A phenylalanine sits among leucines, alanines and polar side chains on the largely helical binding site of the target, an AcrR family transcriptional regulator from Nocardioides. The binder is an 89-residue minibinder. Every structure and outcome here comes from computation, and none has been measured in an experiment.

Target sequence: MARPREISVTAVRDAALDVFREHGYERTSMHDLAEHTGAGNGSIYAAFGSKRGLFLAALEAYCGARITLTSEAMAGEDGAREAVRRYLRSIADDCTADPRRLGCLMVRSLAELADRDPEVVGICRRTLDAMEERIAARIGTGTGAGTLAHEILLFSQALIQAGATATSRRELRDSADAYVDRLALA

Starting binder sequence: GDSDEEEKVEKELTAFQAKFLLMQAQGLELYAAVIKPKQAKKVAKLVEKAKEALEKMADKVKKFGGDKKIQKNYKKAMALAKKILKALA

In silico complex, binder last:
């Protein structure tokens, strides 16, 4: 008797992420997910419970990766200015890594589902808060650190939106540098 | 009651949706001011229109909860976001 092929939960989730980024939640069918992931409907159901379960797992993974990117950029001893530069450059690189320019799953998910899915909102709210907290912690305890961290988060969101257009990686990185160079950071 | 809790949750979700879109618009305004100063006034006008649409959305959520007119203002704000991105290109 041939063994069923073992399905990696992580691989299925990551493949589904691209489908949801391209088509959104509502227009993605279980058939689309089975085709793109290479997993049967039964295996997806067993691992994730539903289309919504797979979507939430993908969204959490996407948002977790954004928090990790922020934490990694803020690490090191090279001063707050260079940490923020590294962060914004990493956002520019991430936004242009896929030539399809699929945009941000968090932005798409909130546009589609925020008015009716509290778990989507909860994941996204916690992610935005976590990123802002890490930026603020890197800047330090000086007056205005929270306000500056919020401004940096705002600029990162603008880079993400520009990255979904035809704006080149070089232009986005230059934009990050130009913004960082004007900040009053050590 | 359960109905009251559902209405409260819906208002909070819609308020967050409006807040998030405002954050996106404010980010684009900042980007234009720093990166595309020749477009900054045009972008600021578009952002102000988006803010007005989102404020009207927030007012209606407070008074009536979700309805068709709230989604009209959301759709208007999204269309303005597209115009802002085009102005920055």
């Amino acid at each position: 008797m041939a063994r069923p092929r073992e399905i990696s939960v992580t691989a299925v989730r990551d493949a589904a992420l691209d489908v949801f980024r391209e088509h959104g939640y509502e227009r993605t069918s279980m058939h689309d997910l089975a085709e793109h992931t290479g997993a049967g409907n039964g295996s997806i159901y067993a691992a994730f419970g539903s289309k919504r379960g797979l979507f939430l797992a993908a969204l959490e993974a996407y948002c977790g990766a954004r928090i990790t990117l922020t934490s990694e950029a803020m690490a090191g001893e090279d001063g707050a200015r260079e940490a923020v530069r590294r962060y914004l450059r990493s956002i520019a690189d991430d936004c242009t890594a896929d030539p399809r320019r699929l945009g941000c799953l968090m932005v798409r998910s909130l546009a589609e589902l925020a008015d009716r899915d509290p778990e989507v909102v909860g994941i996204c709210r916690r992610t935005l808060d976590a990123m802002e907290e890490r930026i603020a912690a890197r800047i330090g305890t000086g007056t205005g650190a929270g306000t500056l961290a919020h401004e940096i988060l705002l600029f990162s969101q603008a880079l993400i939106q520009a990255g979904a257009t035809a704006t080149s990686r070089r232009e986005l990185r230059d934009s990050a540098d130009a913004y960082v160079d004007r900040l009053a950071l050590a | 009651g359960d109905s009251d809790e559902e209405e409260k949750v819906e208002k909070e979700l819609t308020a967050f949706q409006a807040k998030f879109l405002l954050m996106q618009a404010q980010g684009l305004e900042l980007y234009a001011a720093v990166i595309k100063p020749k477009q900054a006034k045009k972008v600021a006008k578009l952002v102000e229109k988006a803010k007005e649409a989102l404020e009207k959305m927030a007012d209606k959520v407070k008074k009536f909860g979700g309805d068709k007119k709230i989604q009209k203002n959301y759709k208007k704000a999204m269309a303005l976001a597209k115009k802002i991105l085009k102005a920055l290109a």

The binder's first helix supplies most of the starting interface, running from the target's Pro118 to its Phe155 and Tyr179. Each mutant is compared with the parent sequence, meaning the best design so far.

Q: Does the F20Y mutant lose affinity for the target?

A: No, predicted affinity is preserved. Phe20, on the binder's first helix, rests against the target's Val107, Leu110 and Leu128. Tyrosine keeps both leucines and lets go of the valine, suggesting that this greasy patch accepts a ring with or without a hydroxyl. The swap is not kept.

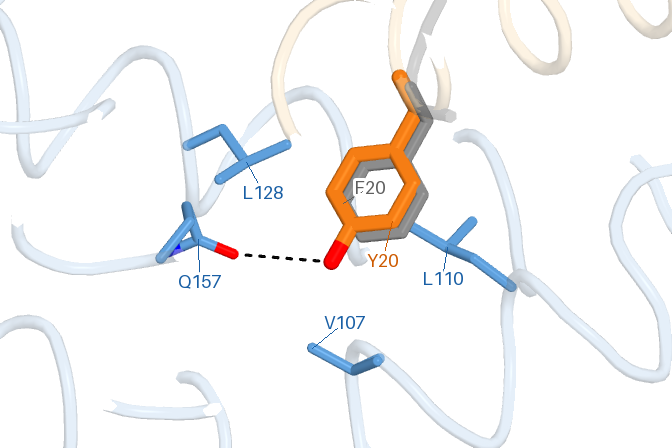
F20Y, with the old side chain gray, the new one orange, and target residues Val107, Leu110, Leu128 and Gln157 blue. Here and below, any dashes link polar atoms that lie close in one sampled model; only those that persist from model to model count as bonds in the text.

Q: Were the binder to carry L30M, how would it fare against the parent sequence?

A: Far worse, by prediction, and the swap is dropped. Leu30, late in the first helix, lies against the target's Glu151, Phe155 and Tyr179. Methionine trades Phe155 for Leu154, which alone hardly explains so large a fall. A longer, more flexible side chain may fit this spot less well than a compact, branched one.

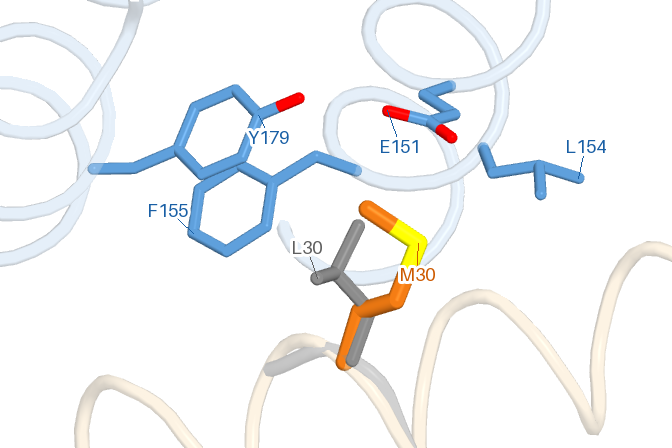
L30M beside the target's Glu151, Leu154, Phe155 and Tyr179.

Q: How would binding shift if the binder took on I35V?

A: The modelled binding would probably not shift, so isoleucine stays. Ile35, in the loop after the binder's first helix, touches the target's Phe155 and Ser175. The shorter valine reaches only Ser175, while the binder's Tyr31 and Val34 pick up the target's Leu159 and Ala178, respectively, perhaps offsetting the loss.

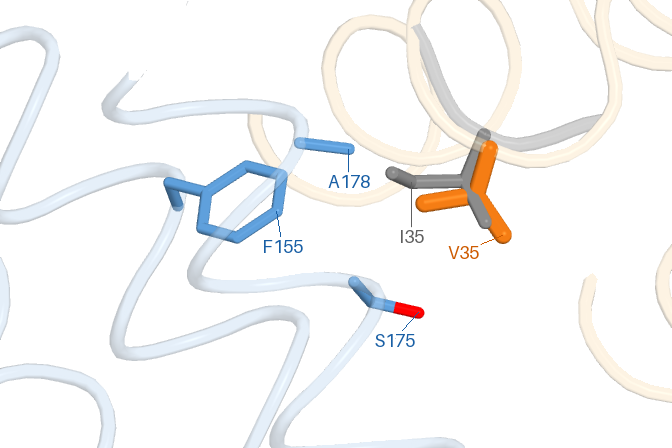
I35V with the target's Phe155, Ser175 and Ala178.

Q: Does the Q24L mutant lose affinity?

A: Yes, the predicted loss is large, and the swap is discarded. Gln24, in the binder's first helix, hydrogen-bonds to the target's Gln157 and Gln161. A leucine side chain cannot make such bonds, which may be the trouble, but the mutant yields no reliable placement from which to read new contacts.

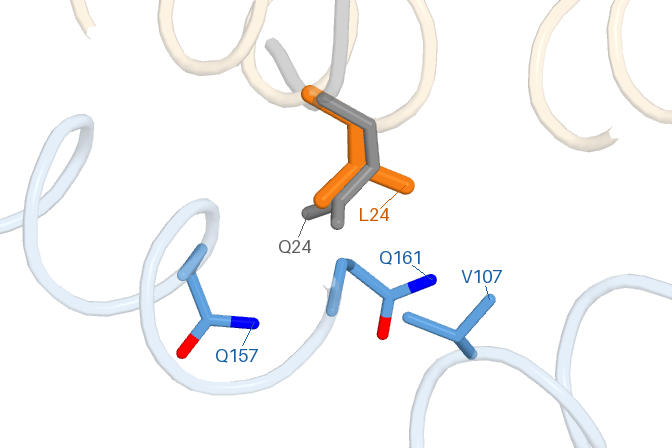
Q24L near the target's Val107, Gln157 and Gln161.

Q: With E12Q, how would the binder fare against the parent sequence?

A: It is expected to be on par. Glu12, on the binder's first helix, only grazes the target's Arg125, and the neutral glutamine has no lasting contact. The binder's Gln17 gains hydrogen bonds to the target backbone at Leu110 and Ala111. The charge seems dispensable, but the swap is not adopted.

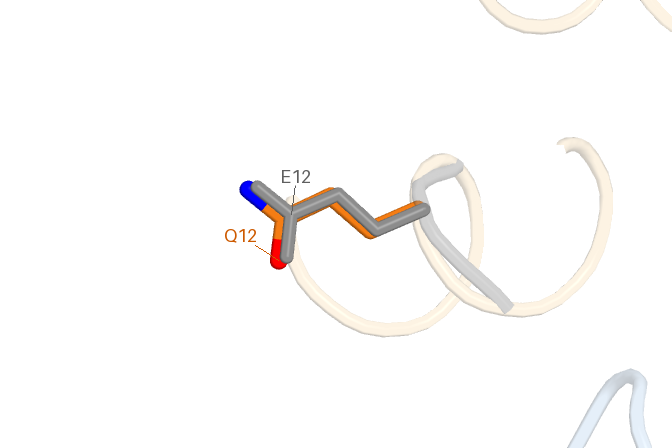
E12Q, with no target residue near enough to draw.

Q: How would binding shift if the binder took on I35Y?

A: It is predicted to weaken sharply, so the swap is rejected. The binder's Ile35 fits against the target's Phe155 and Ser175, whereas the tyrosine mutant finds no trustworthy bound arrangement. Since valine is tolerated, a plausible reading is that this loop position has room for a small branched group but not a bulky ring.

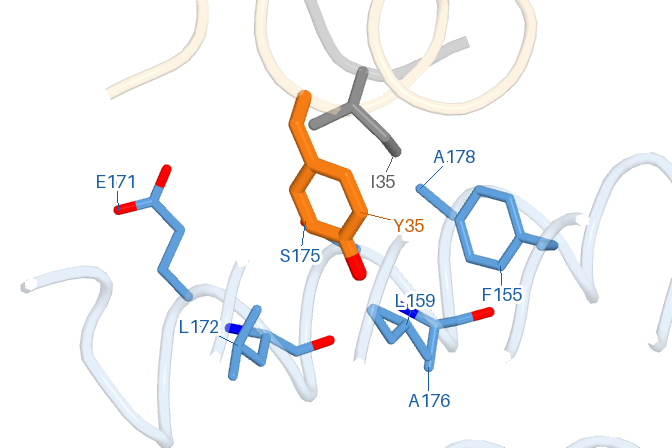
I35Y laid onto the earlier design's pose, among target residues including Phe155, Leu159, Glu171 and Ser175.

Q: Does the A53Q mutant lose affinity?

A: No, it gains predicted affinity, and this mutant becomes the parent sequence. Position 53 is on the binder's second helix, where neither alanine nor glutamine stays in touch with the target. The contacts do not explain the gain, though an effect on the binder's own fold is possible.

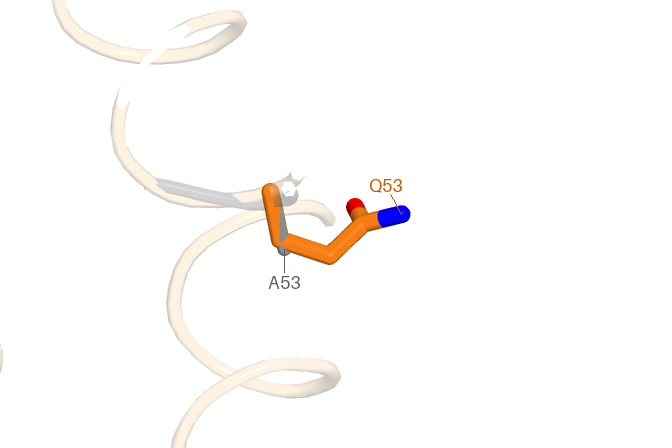
A53Q, with no target residue within drawing range.

Q: Were the binder to carry A33E, how would it fare?

A: Likely level with the parent sequence in the prediction. Ala33, near the end of the binder's first helix, has no regular target partner. Glutamate brushes the target's Arg182, an oppositely charged neighbor, but apparently too lightly to matter. Alanine remains.

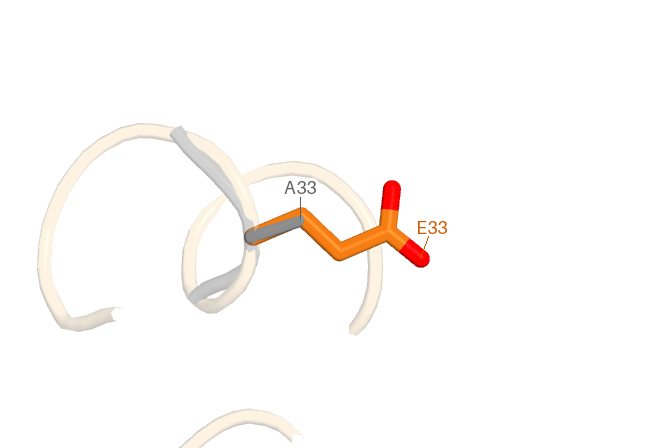
A33E, with no target residue close enough to show.

Q: How would binding shift with L30I?

A: The computed binding would probably hold steady, and leucine is retained. At the binder's position 30, isoleucine keeps the target's Tyr179, gives up Glu151 and Phe155, and finds Leu154. The binder's Met23, Tyr31 and Val34 gain nonpolar contacts, while the hydrogen bonds from Gln24 to the target's Gln157 and Gln161 and from Tyr31 to its Ser175 disappear.

Both isoleucine and methionine lose Phe155, so side-chain shape is a likelier reason for their different outcomes.

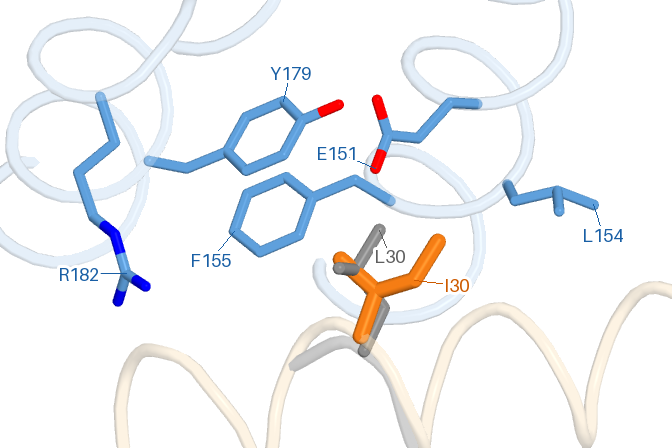
L30I amid the target's Glu151, Leu154, Phe155, Tyr179 and Arg182.

Q: Does Q24L lose affinity now that the parent sequence carries A53Q?

A: Yes, the predicted loss is again large, and glutamine stays. This time the binder's Leu24 can be placed, leaning on the target's Val107 and Gln157 with no hydrogen bond to Gln157 or Gln161. Setting a greasy side chain beside those amides probably costs more than it returns. The missing bonds may not be the whole story, since L30I sheds such bonds without a penalty.

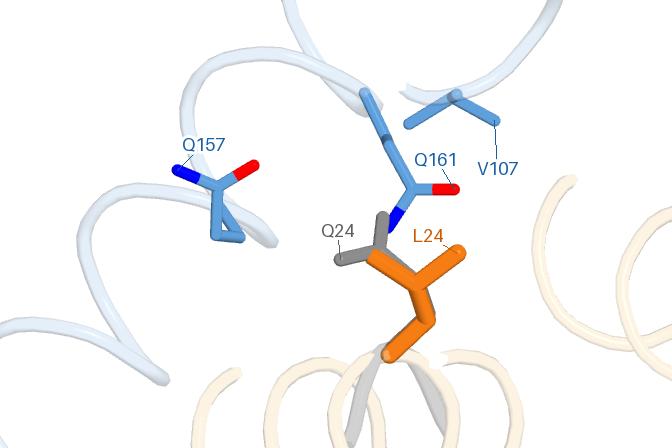
Q24L alongside the target's Val107, Gln157 and Gln161.

Q: Were the binder to carry L30Y, how would it fare?

A: Far worse than the parent sequence, as modelled, so it is set aside. The binder's Leu30 nestles among the target's Glu151, Phe155 and Tyr179, but with tyrosine no dependable pose emerges. Together with methionine and isoleucine, this suggests a space suited to compact, branched side chains.

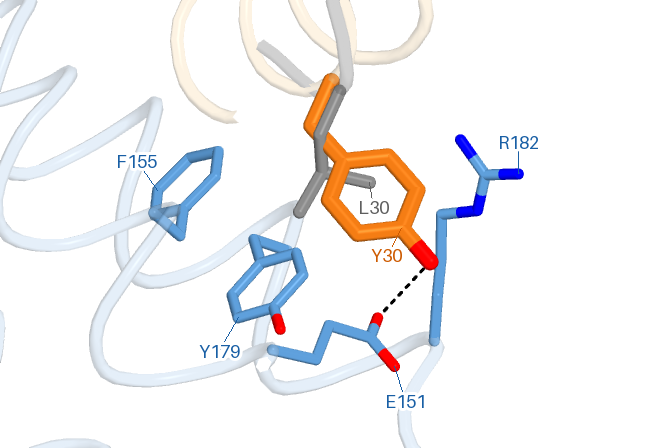
L30Y with the target's Glu151, Phe155, Tyr179 and Arg182.

Q: How would binding shift if the binder took on Y31Q?

A: It is predicted to strengthen, and the swap joins A53Q in the parent sequence. Tyr31, on the binder's first helix, lies against the target's Phe155, Ala158 and Ser175 and hydrogen-bonds to the serine. Glutamine keeps only Phe155 and Ala158.

The binder's Val34 now reaches the target's Phe155 and Ser175, and the backbone of its Ala33 hydrogen-bonds to the target's Arg182. Farther back, the binder's Phe20 loses the target's Val107, and its Met23 loses Leu128 and Gln157. The slimmer side chain may let the end of the helix settle closer.

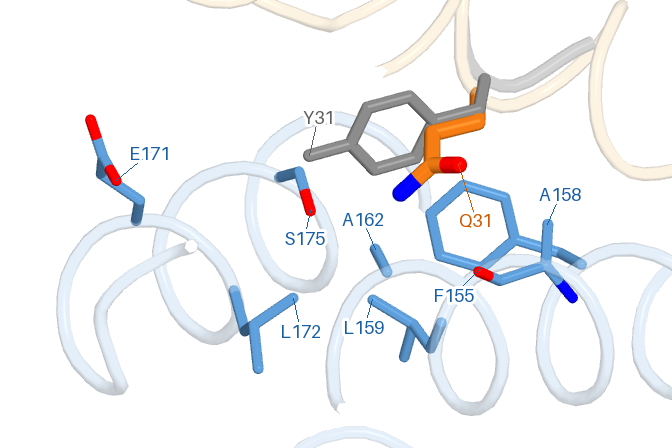
Y31Q among target residues including Phe155, Ala158, Ala162 and Ser175.

Q: Does the V34H mutant lose affinity?

A: Yes, a great deal of predicted affinity is lost, and valine stays. Val34, at the end of the binder's first helix, sits among the target's Phe155, Ser175, Ala178, Tyr179 and Arg182. Histidine gains a hydrogen bond to Arg182 but loses Phe155 and Ser175, and the backbone bond from the binder's Ala33 goes too. The larger, polar ring seems unable to sit where valine does.

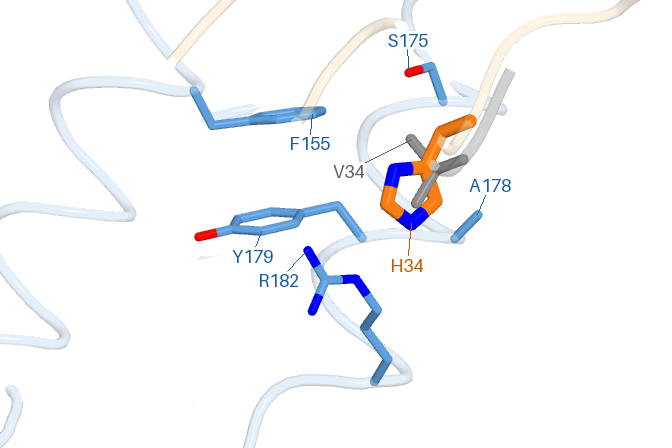
V34H with the target's Phe155, Ser175, Ala178, Tyr179 and Arg182.

Q: Were the binder to carry A50L, how would it fare?

A: Its predicted standing matches that of the parent sequence. Position 50, on the binder's second helix, forms no persistent target contact with either residue, so the added bulk presumably has nothing on the target to grip. The swap is left out.

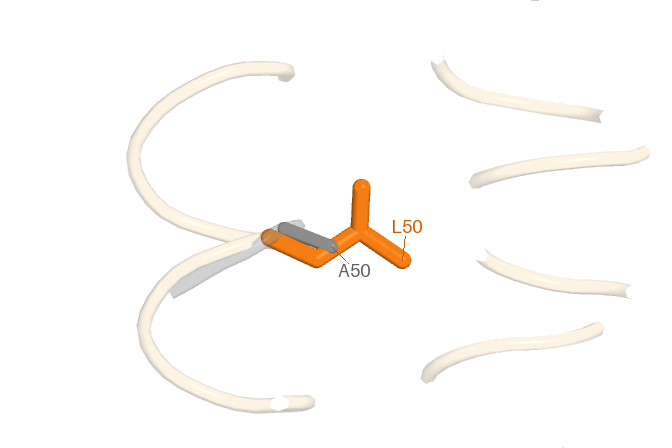
A50L, with no target residue near enough to appear.

Q: How would binding shift with A33E, now that Y31Q is present?

A: Probably not appreciably, by prediction, and alanine is kept. The binder's Glu33 forms a salt bridge with the target's Arg182 in place of the backbone hydrogen bond, while its Val34 loses touch with that arginine. This looks like an even trade.

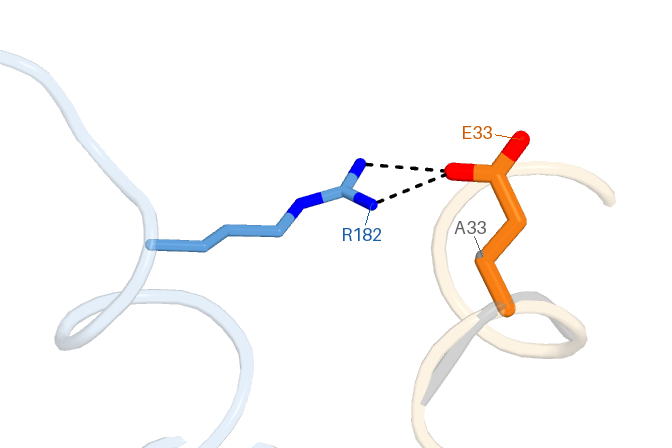
A33E next to the target's Arg182.

The best design overall carries Y31Q and A53Q. It is predicted to bind far better than the start, with a confidently modelled interface.

Final binder sequence: GDSDEEEKVEKELTAFQAKFLLMQAQGLELQAAVIKPKQAKKVAKLVEKAKEQLEKMADKVKKFGGDKKIQKNYKKAMALAKKILKALA

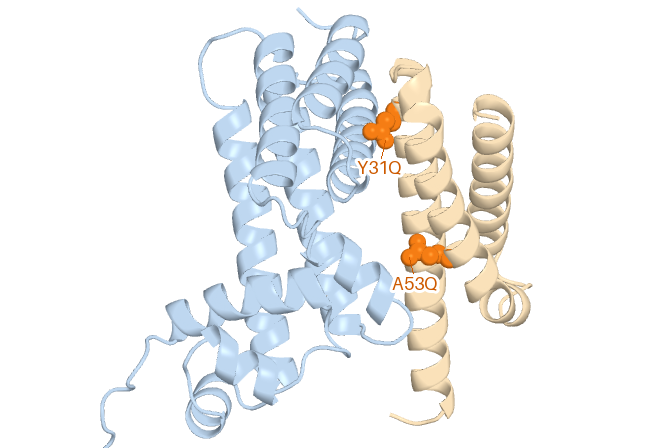
The whole final complex, with the target pale blue, the binder pale orange and the side chains that differ from the start as orange spheres.

The predictions favor a binder that lays one helix along this target. Its nonpolar Leu13, Phe16 and Phe20 cover the patch formed by the target's Leu110, Pro118, Val121 and Leu128, with tyrosine also acceptable at position 20. The binder's polar Gln24 meets the target's Gln161. Around the target's Phe155 and Tyr179, modest size is favored: leucine or isoleucine at binder position 30, glutamine over tyrosine at 31, valine at 34, and isoleucine or valine at 35. Glutamine at binder position 53 helps for reasons the contacts leave open.

The predictions disfavor leucine at binder position 24, methionine at 30, and the rings tried at 30, 34 and 35. An added hydrogen bond or salt bridge to the target's Arg182 brings no expected gain when it displaces existing contacts.